Designing a nanobody against an ArsR/SmtB family transcription factor

The target, an ArsR/SmtB family transcription factor from Eubacteriales: MRLEPCGFIICKKERKGAGHYFGRALSINHQMNHQKEHHCPCDPKFVPAMADFFRVLGDPTRIRLIAILHEQETCVTELAERLRMTQSAVSHQLNILKAHKIVAQRRVGRQIFYSLPEQNIWPIIETGLSHLAEK

The starting nanobody, numbered sequentially rather than by an antibody scheme: QVQLQESGGGLVQAGGSLRLSCAASGRTSSRFTNGWFRQAPGKEREFVAAIGVSTGSTNYADSVKGRFTISRDNAKNTVYLQMNSLKPEDTAVYYCAALALDDSGNFAYYWGQGTQVTVSS

The two are predicted to dock like this:
Amino acid sequence: MRLEPCGFIICKKERKGAGHYFGRALSINHQMNHQKEHHCPCDPKFVPAMADFFRVLGDPTRIRLIAILHEQETCVTELAERLRMTQSAVSHQLNILKAHKIVAQRRVGRQIFYSLPEQNIWPIIETGLSHLAEK
Amino acid sequence: QVQLQESGGGLVQAGGSLRLSCAASGRTSSRFTNGWFRQAPGKEREFVAAIGVSTGSTNYADSVKGRFTISRDNAKNTVYLQMNSLKPEDTAVYYCAALALDDSGNFAYYWGQGTQVTVSS
């Protein structure tokens, strides 16, 4: 068993160890912020989850939707008009983004508005745009 | 769409400083990155500096690193290029650029008309 954390975070495993390992492992594990629902970097599912996340971003329509919503909160009707898509097609893409928690939804009467959450993935998109713009 | 207006160019002696400004109007809330490019007579337009609007991350051409600083005032929708330790080789027309969405939600570059910077020996 490795004692050092995966990128400064120890991924706890359910096992009994020698007293020396047990004491050290428990101390490190209690000090780490494990309480969030996020995958631990050591988790074998972390890399596939990252790949799935980028797969969701790897769509021209979804990138355009995210960019528009970064600009301002927008309803489905306006998104569809701007992108020259059907409302059904836009709603489908927004549902995919919502399922991955990339966008947030807000109801105002009969209108449904979409936005990027306060903490969102726009910095990732912006980094890609900057990389492409350099040449 | 997005209109960019450069200012602050002029004539300066080698070793001197200038500060360029680029004010944006129109659809300014949708700008994603801002940059400066320059073009000397008979040469291709070349990248100088860029700043990410959300990240604040900066990038510089090797020829200007340590001498030029790009910054942005979000409240004024204005980007600046502080140019220090100017050399005759810095003589060029400097263009402000912004990457933003057009009306159809496509990414597009928007350019100013340019401002002349002349560095005399």

All structures and effects here come from comparing computer-predicted complexes, and none has been measured.

Problem. What does S54→Y, in CDR2, do to the starting nanobody?

Solution. It is expected to enhance affinity, and this mutant becomes the running best. The serine side chain hydrogen-bonds to target W122 and E126. Tyrosine gives up those bonds, keeps the backbone bond to E126, and lies against target H70, W122 and P123. Binder F47 also reaches target A133. This patch of rings probably gains more from a broad aromatic face than from a small hydroxyl.

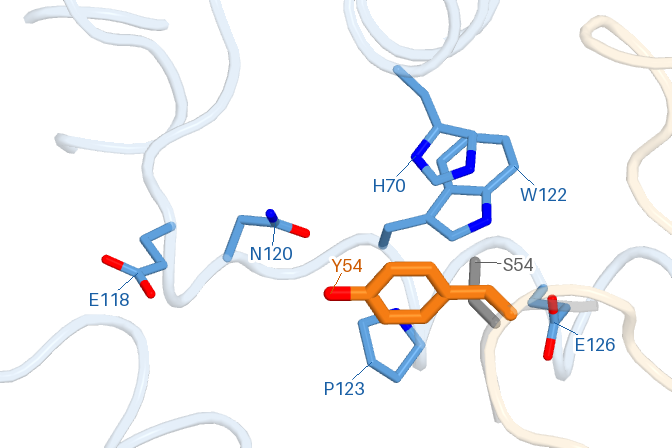
S54→Y near target H70, W122, P123 and E126, with the old side chain in gray, the new one in orange and target residues in blue. Dashes in these pictures mark polar contacts in a single prediction; a bond that most other predictions lack is treated as absent in the text.

Problem. How does L99→I in CDR3 compare with the running best?

Solution. Predicted affinity is about the same, so leucine stays. Both isomers touch target L129, which suggests that either shape supplies the hydrophobic contact. Elsewhere, binder T33 gains contact with target S130, while the binder loses some packing at target E71 and A133.

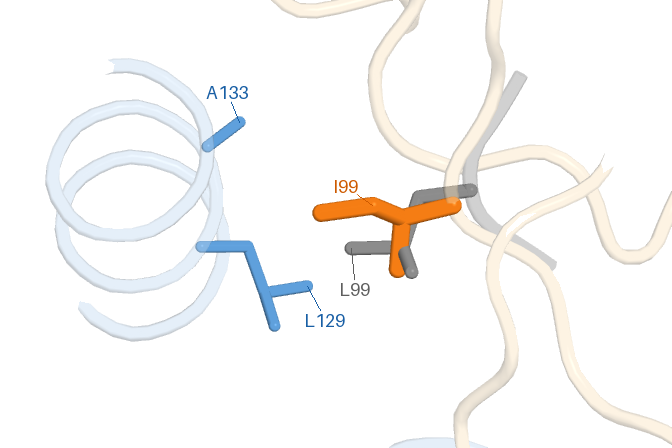
L99→I beside target L129 and A133.

Problem. What follows from the paired CDR3 changes L99→N/Y109→D?

Solution. The pair is expected to reduce affinity greatly and is dropped. In the running best, binder L99 rests against target L129 and binder Y109 grazes target A133. The mutant cannot be placed reliably on the target, so its contacts are unknown. Polar groups may suit this nonpolar surface poorly, but this mutant cannot separate the two changes.

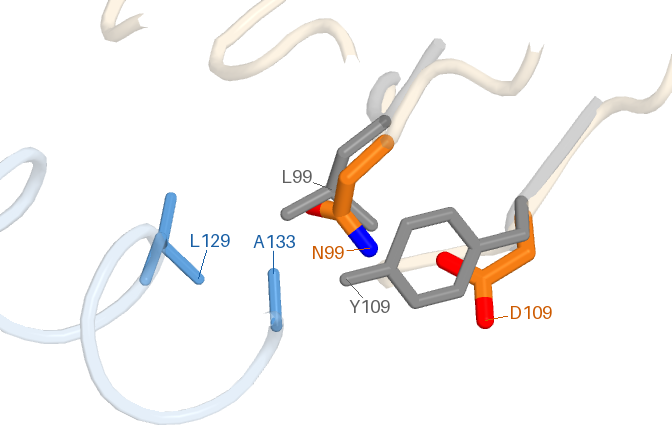
L99→N/Y109→D with target L129 and A133.

Problem. What happens with A50→Q/S104→W, in CDR2 and CDR3 respectively?

Solution. Together they are expected to enhance affinity, and both enter the running best. Alanine has no lasting contact, whereas the longer glutamine reaches target S130 and hydrogen-bonds to its side chain and backbone. Tryptophan keeps the serine's backbone bond to target R64 and adds contact with R84, in a target loop. Aromatic rings often pair well with arginine. Either addition could help, and neither can be credited alone.

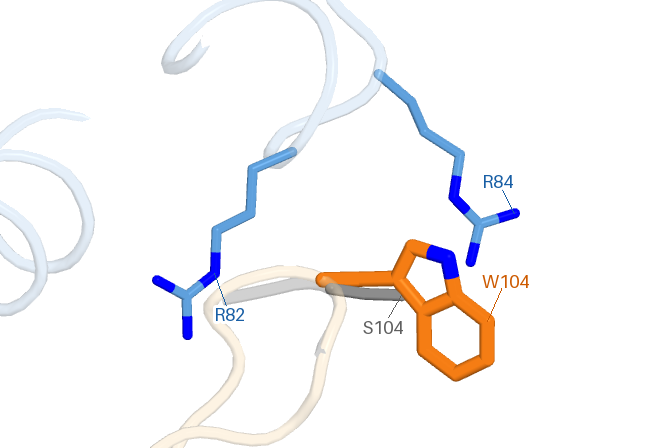
S104→W beside target R82 and R84.

Problem. How does the running best respond to T55→V in CDR2?

Solution. A large reduction in affinity is expected, so threonine remains. Valine has nearly the same shape and keeps both the packing with target P123 and E126 and the backbone bond to E126. It lacks the hydroxyl that also bonds to that glutamate, and leaving a methyl beside the carboxylate is the likely cost. Binder G56 gains a backbone bond to E126, and binder N59 switches from target E134 to S130, but these shifts do not compensate.

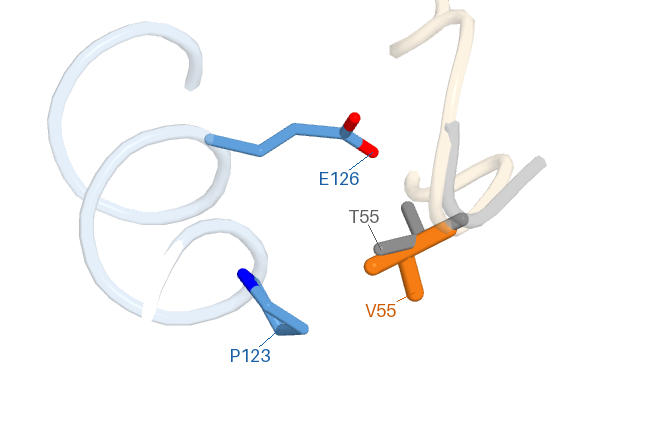
T55→V next to target P123 and E126.

Problem. What is the effect of D102→E in CDR3?

Solution. It is expected to reduce affinity sharply and is not kept. The aspartate's backbone hydrogen-bonds to target R82, while the glutamate has no persistent target contact. Binder S30 also loses packing with target E71, although binder R27 forms a salt bridge there. Since the charge is unchanged, the shorter side chain may matter for holding the loop in shape.

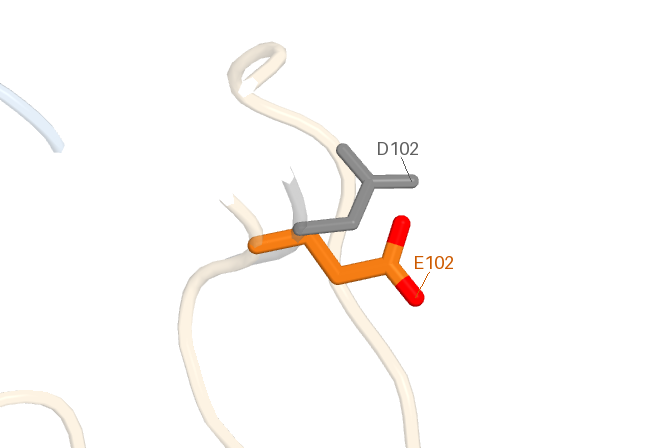
D102→E, with no target residue near enough to be drawn.

Problem. What does Y109→D in CDR3 do by itself?

Solution. Expected affinity falls steeply, and tyrosine is retained. The tyrosine only brushes target A133, and the aspartate makes no stable contact. So small a loss does not explain the result; perhaps the ring supports CDR3 from within the nanobody. This change could also account for the earlier L99→N/Y109→D outcome, leaving the effect of asparagine at 99 unresolved.

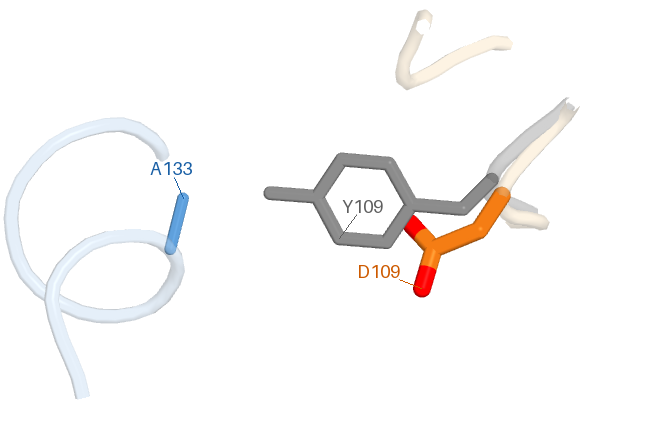
Y109→D near target A133.

Problem. How do D102→T/G105→E, both in CDR3, fare together?

Solution. They are expected to reduce affinity greatly, and neither is carried forward. Glutamate at 105 keeps the glycine's backbone bond to target R64, touches target I68, R82 and L83, and forms a salt bridge with R82. Threonine at 102, however, loses the backbone bond to R82, as glutamate did there. Binder S30, F32 and L101 also lose contacts around target H70 and E71. Either change may unsettle the loop, and the new salt bridge does not rescue the pair.

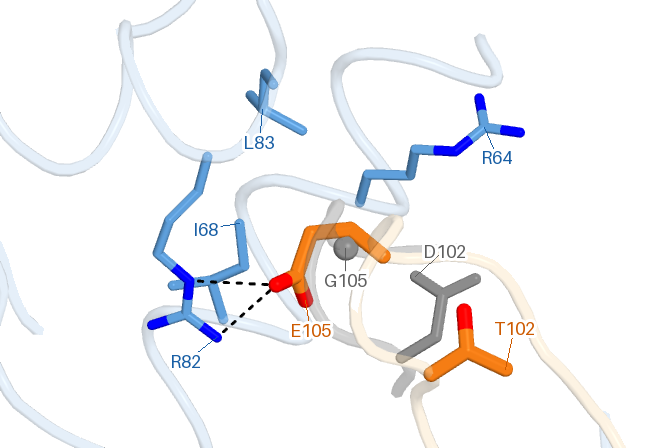
D102→T/G105→E with target R64, I68, R82 and L83.

Problem. What results from Y54→M in CDR2?

Solution. This mutant is expected to have much lower affinity, so tyrosine stays. Methionine still touches target W122 and P123 and keeps the backbone bond to E126, but no longer meets target H70. Binder R31 gains a backbone bond to H70, while binder S30 and F107 lose packing with target E71 and I63, respectively. With tyrosine outperforming both serine and methionine, the site seems to favor a flat ring spanning the patch.

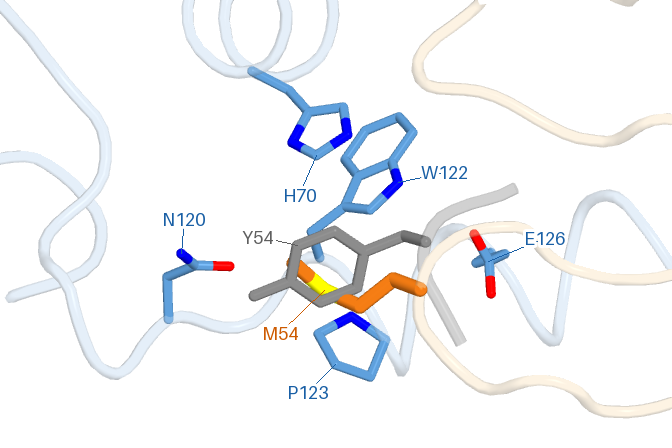
Y54→M among target H70, N120, W122, P123 and E126.

Problem. What becomes of the design with G105→T/Y109→P in CDR3?

Solution. A large reduction in affinity is predicted, and the running best stands. No trustworthy binding arrangement emerges, so the fate of binder G105's backbone bond to target R64, and of Y109's light touch on target A133, cannot be read. Branched threonine and rigid proline both restrict the backbone and might distort CDR3, though their effects cannot be separated here.

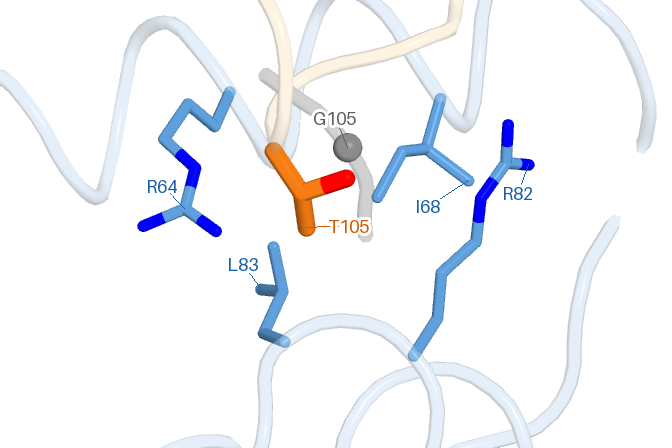
G105→T, with the mutant overlaid on the earlier design's pose, near target R64, I68, R82 and L83.

Problem. How does F32→K in CDR1 affect the running best?

Solution. It is expected to reduce affinity by a wide margin and is discarded. Phenylalanine nestles among target A67, H70, E71 and W122. Lysine still touches W122 and hydrogen-bonds to H70 and the backbone of A67, but binder S30, L101 and F107 all lose contacts. Those new bonds probably cannot repay the cost of removing the ring and partly burying a charge.

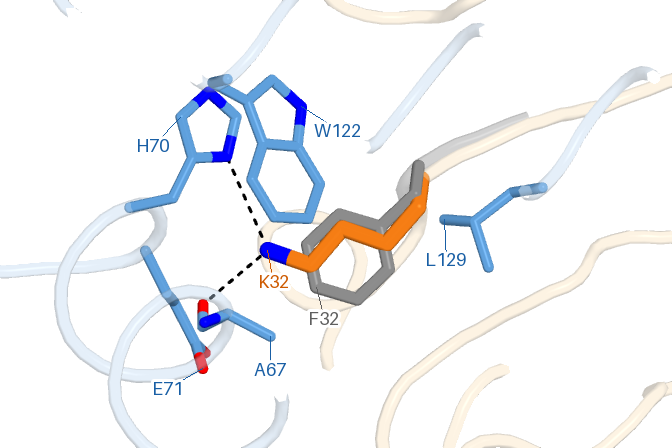
F32→K among target A67, H70, E71, W122 and L129.

Problem. What does the neighboring CDR1 change T33→L do?

Solution. Affinity is expected to be enhanced, and L33 joins the running best. Threonine only skims target E126, L129 and S130, whereas leucine sits against L129 and S130. The longer hydrophobic side chain probably fills spare room along this target helix. The gain comes even though binder Q50 loses packing with S130 and binder N59 loses its hydrogen bond to target E134.

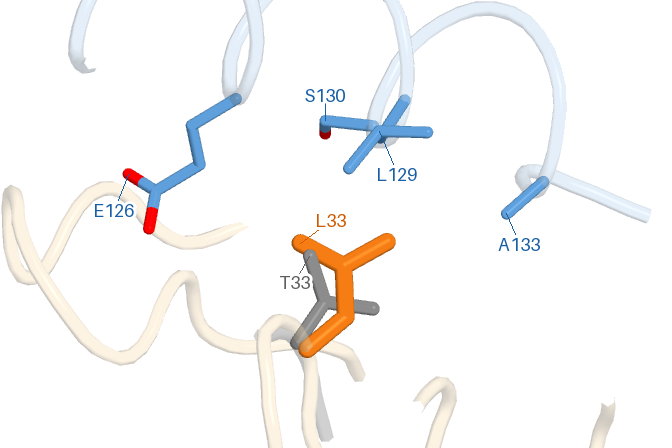
T33→L facing target E126, L129, S130 and A133.

Problem. What is the outcome of S30→Q in CDR1?

Solution. Little change in affinity is expected, and serine is kept. Serine touches and hydrogen-bonds to target E71. Glutamine gives up the bond but lies against both target H70 and E71, and binder F32 also gains contact with E71. The extra packing seems to offset the lost bond.

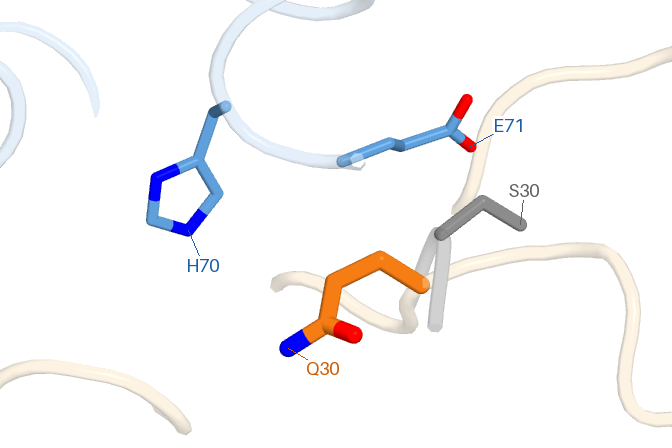
S30→Q beside target H70 and E71.

Problem. How does G105→L in CDR3 fare on its own?

Solution. It is expected to reduce affinity, so glycine remains. Leucine preserves the backbone bond to target R64 and adds contact with target R64, I68, R82 and L83. Meanwhile binder L101 loses target I68 and E71, and binder F32 loses target A67. A side chain here may displace useful neighbors, which would also fit the paired mutants carrying glutamate or threonine at 105.

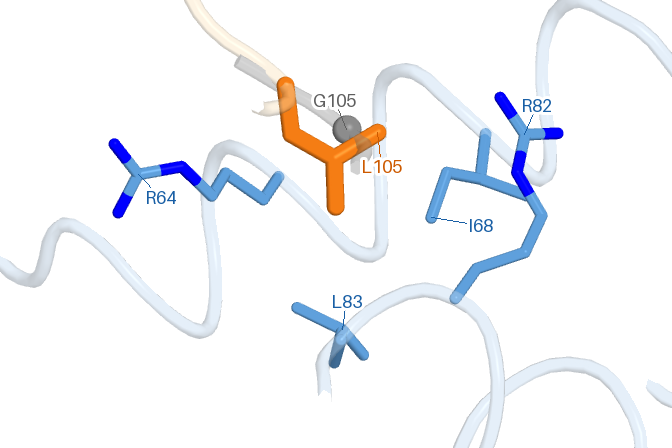
G105→L among target R64, I68, R82 and L83.

Problem. What comes of Q50→H/D103→Q, in CDR2 and CDR3 respectively?

Solution. The pair leaves predicted affinity essentially level and is not adopted. Histidine hydrogen-bonds to target S130 as glutamine does, and adds packing there. Glutamine at 103 keeps the aspartate's backbone bond to target R82. At target E71, binder F32 gains contact and binder S30 loses its bond. Both positions appear tolerant while their hydrogen bonds survive, though opposing effects could be canceling.

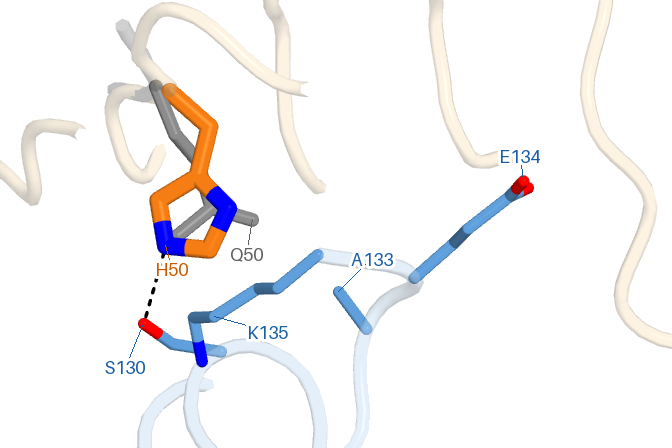
Q50→H near target S130, A133, E134 and K135.

Problem. What does N59→R in CDR2 do?

Solution. Affinity is expected to stay much as it is, and asparagine stays too. Arginine keeps the hydrogen bond to target S130 and adds packing and a salt bridge with target E134. Binder F32 and Q50 gain some contact, while binder S30 loses its bond to target E71. E134 lies in a loop near the end of the target chain, where water and mobility may make a charge pair worth little.

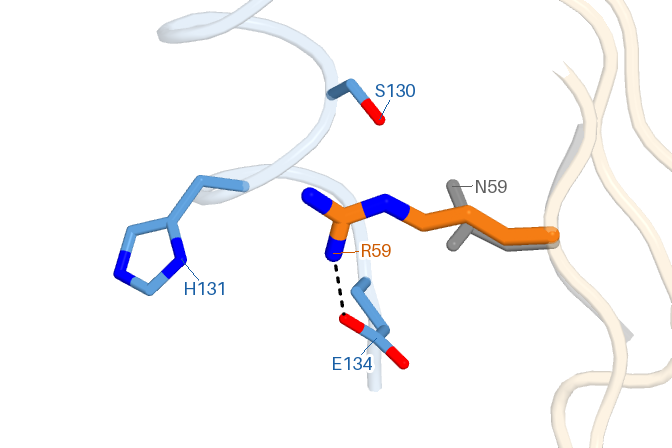
N59→R with target S130, H131 and E134.

Problem. What effect does N106→E in CDR3 have?

Solution. Reduced affinity is expected, and the change is set aside. Asparagine hydrogen-bonds to target R64, while glutamate lies against it and forms a salt bridge. Binder R27, Q50 and N59 also gain interactions, so the contacts do not explain the decline. One possibility is that another negative charge is costly in a loop already carrying binder D102 and D103.

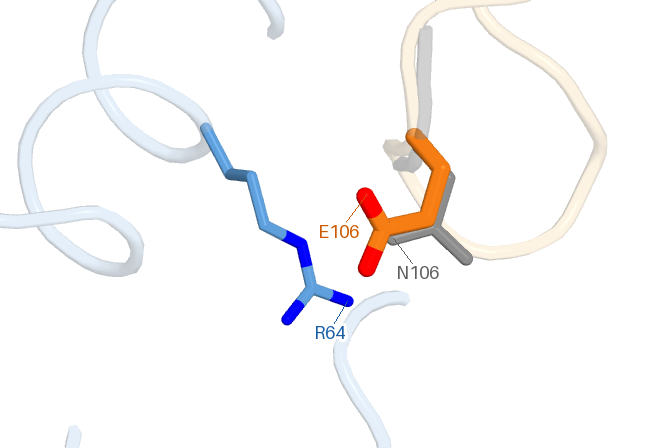
N106→E beside target R64.

The best design overall carries T33→L/A50→Q/S54→Y/S104→W. Its interface is predicted with confidence, and it is expected to have much higher affinity than the starting nanobody.

Its sequence: QVQLQESGGGLVQAGGSLRLSCAASGRTSSRFLNGWFRQAPGKEREFVAQIGVYTGSTNYADSVKGRFTISRDNAKNTVYLQMNSLKPEDTAVYYCAALALDDWGNFAYYWGQGTQVTVSS

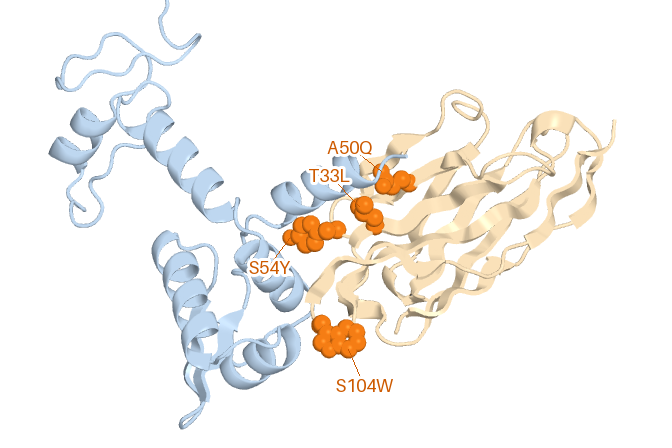
The whole final complex, with the target in pale blue, the nanobody in pale orange and the side chains that differ from the start as orange spheres.

The predictions favor a binder that covers this target's helical surface with aromatic and hydrophobic side chains. Binder F32 and Y54 supply rings around target H70 and W122. Binder L33, leucine or isoleucine at 99, and F107 gather around target L129, while binder L101 covers target A67 and I68.

The favored polar contacts are specific. Target E126 takes backbone bonds from CDR2 and the hydroxyl of binder T55. Target R64 and R82 take backbone bonds from CDR3, where the predictions prefer aspartate at 102, glycine at 105 and neutral asparagine at 106. Binder Q50 at target S130 and binder W104 at target R84 are favored as a pair, and binder Y109 is worth keeping despite its slight contact. Binder positions 30 and 59, and probably 103, allow some polar variation.

The predictions argue against replacing the aromatic rings, removing the hydroxyl at 55, crowding position 105, or adding a charge merely because an opposite one is nearby: none of the salt bridges introduced at binder positions 59, 105 and 106 comes with an expected gain in affinity.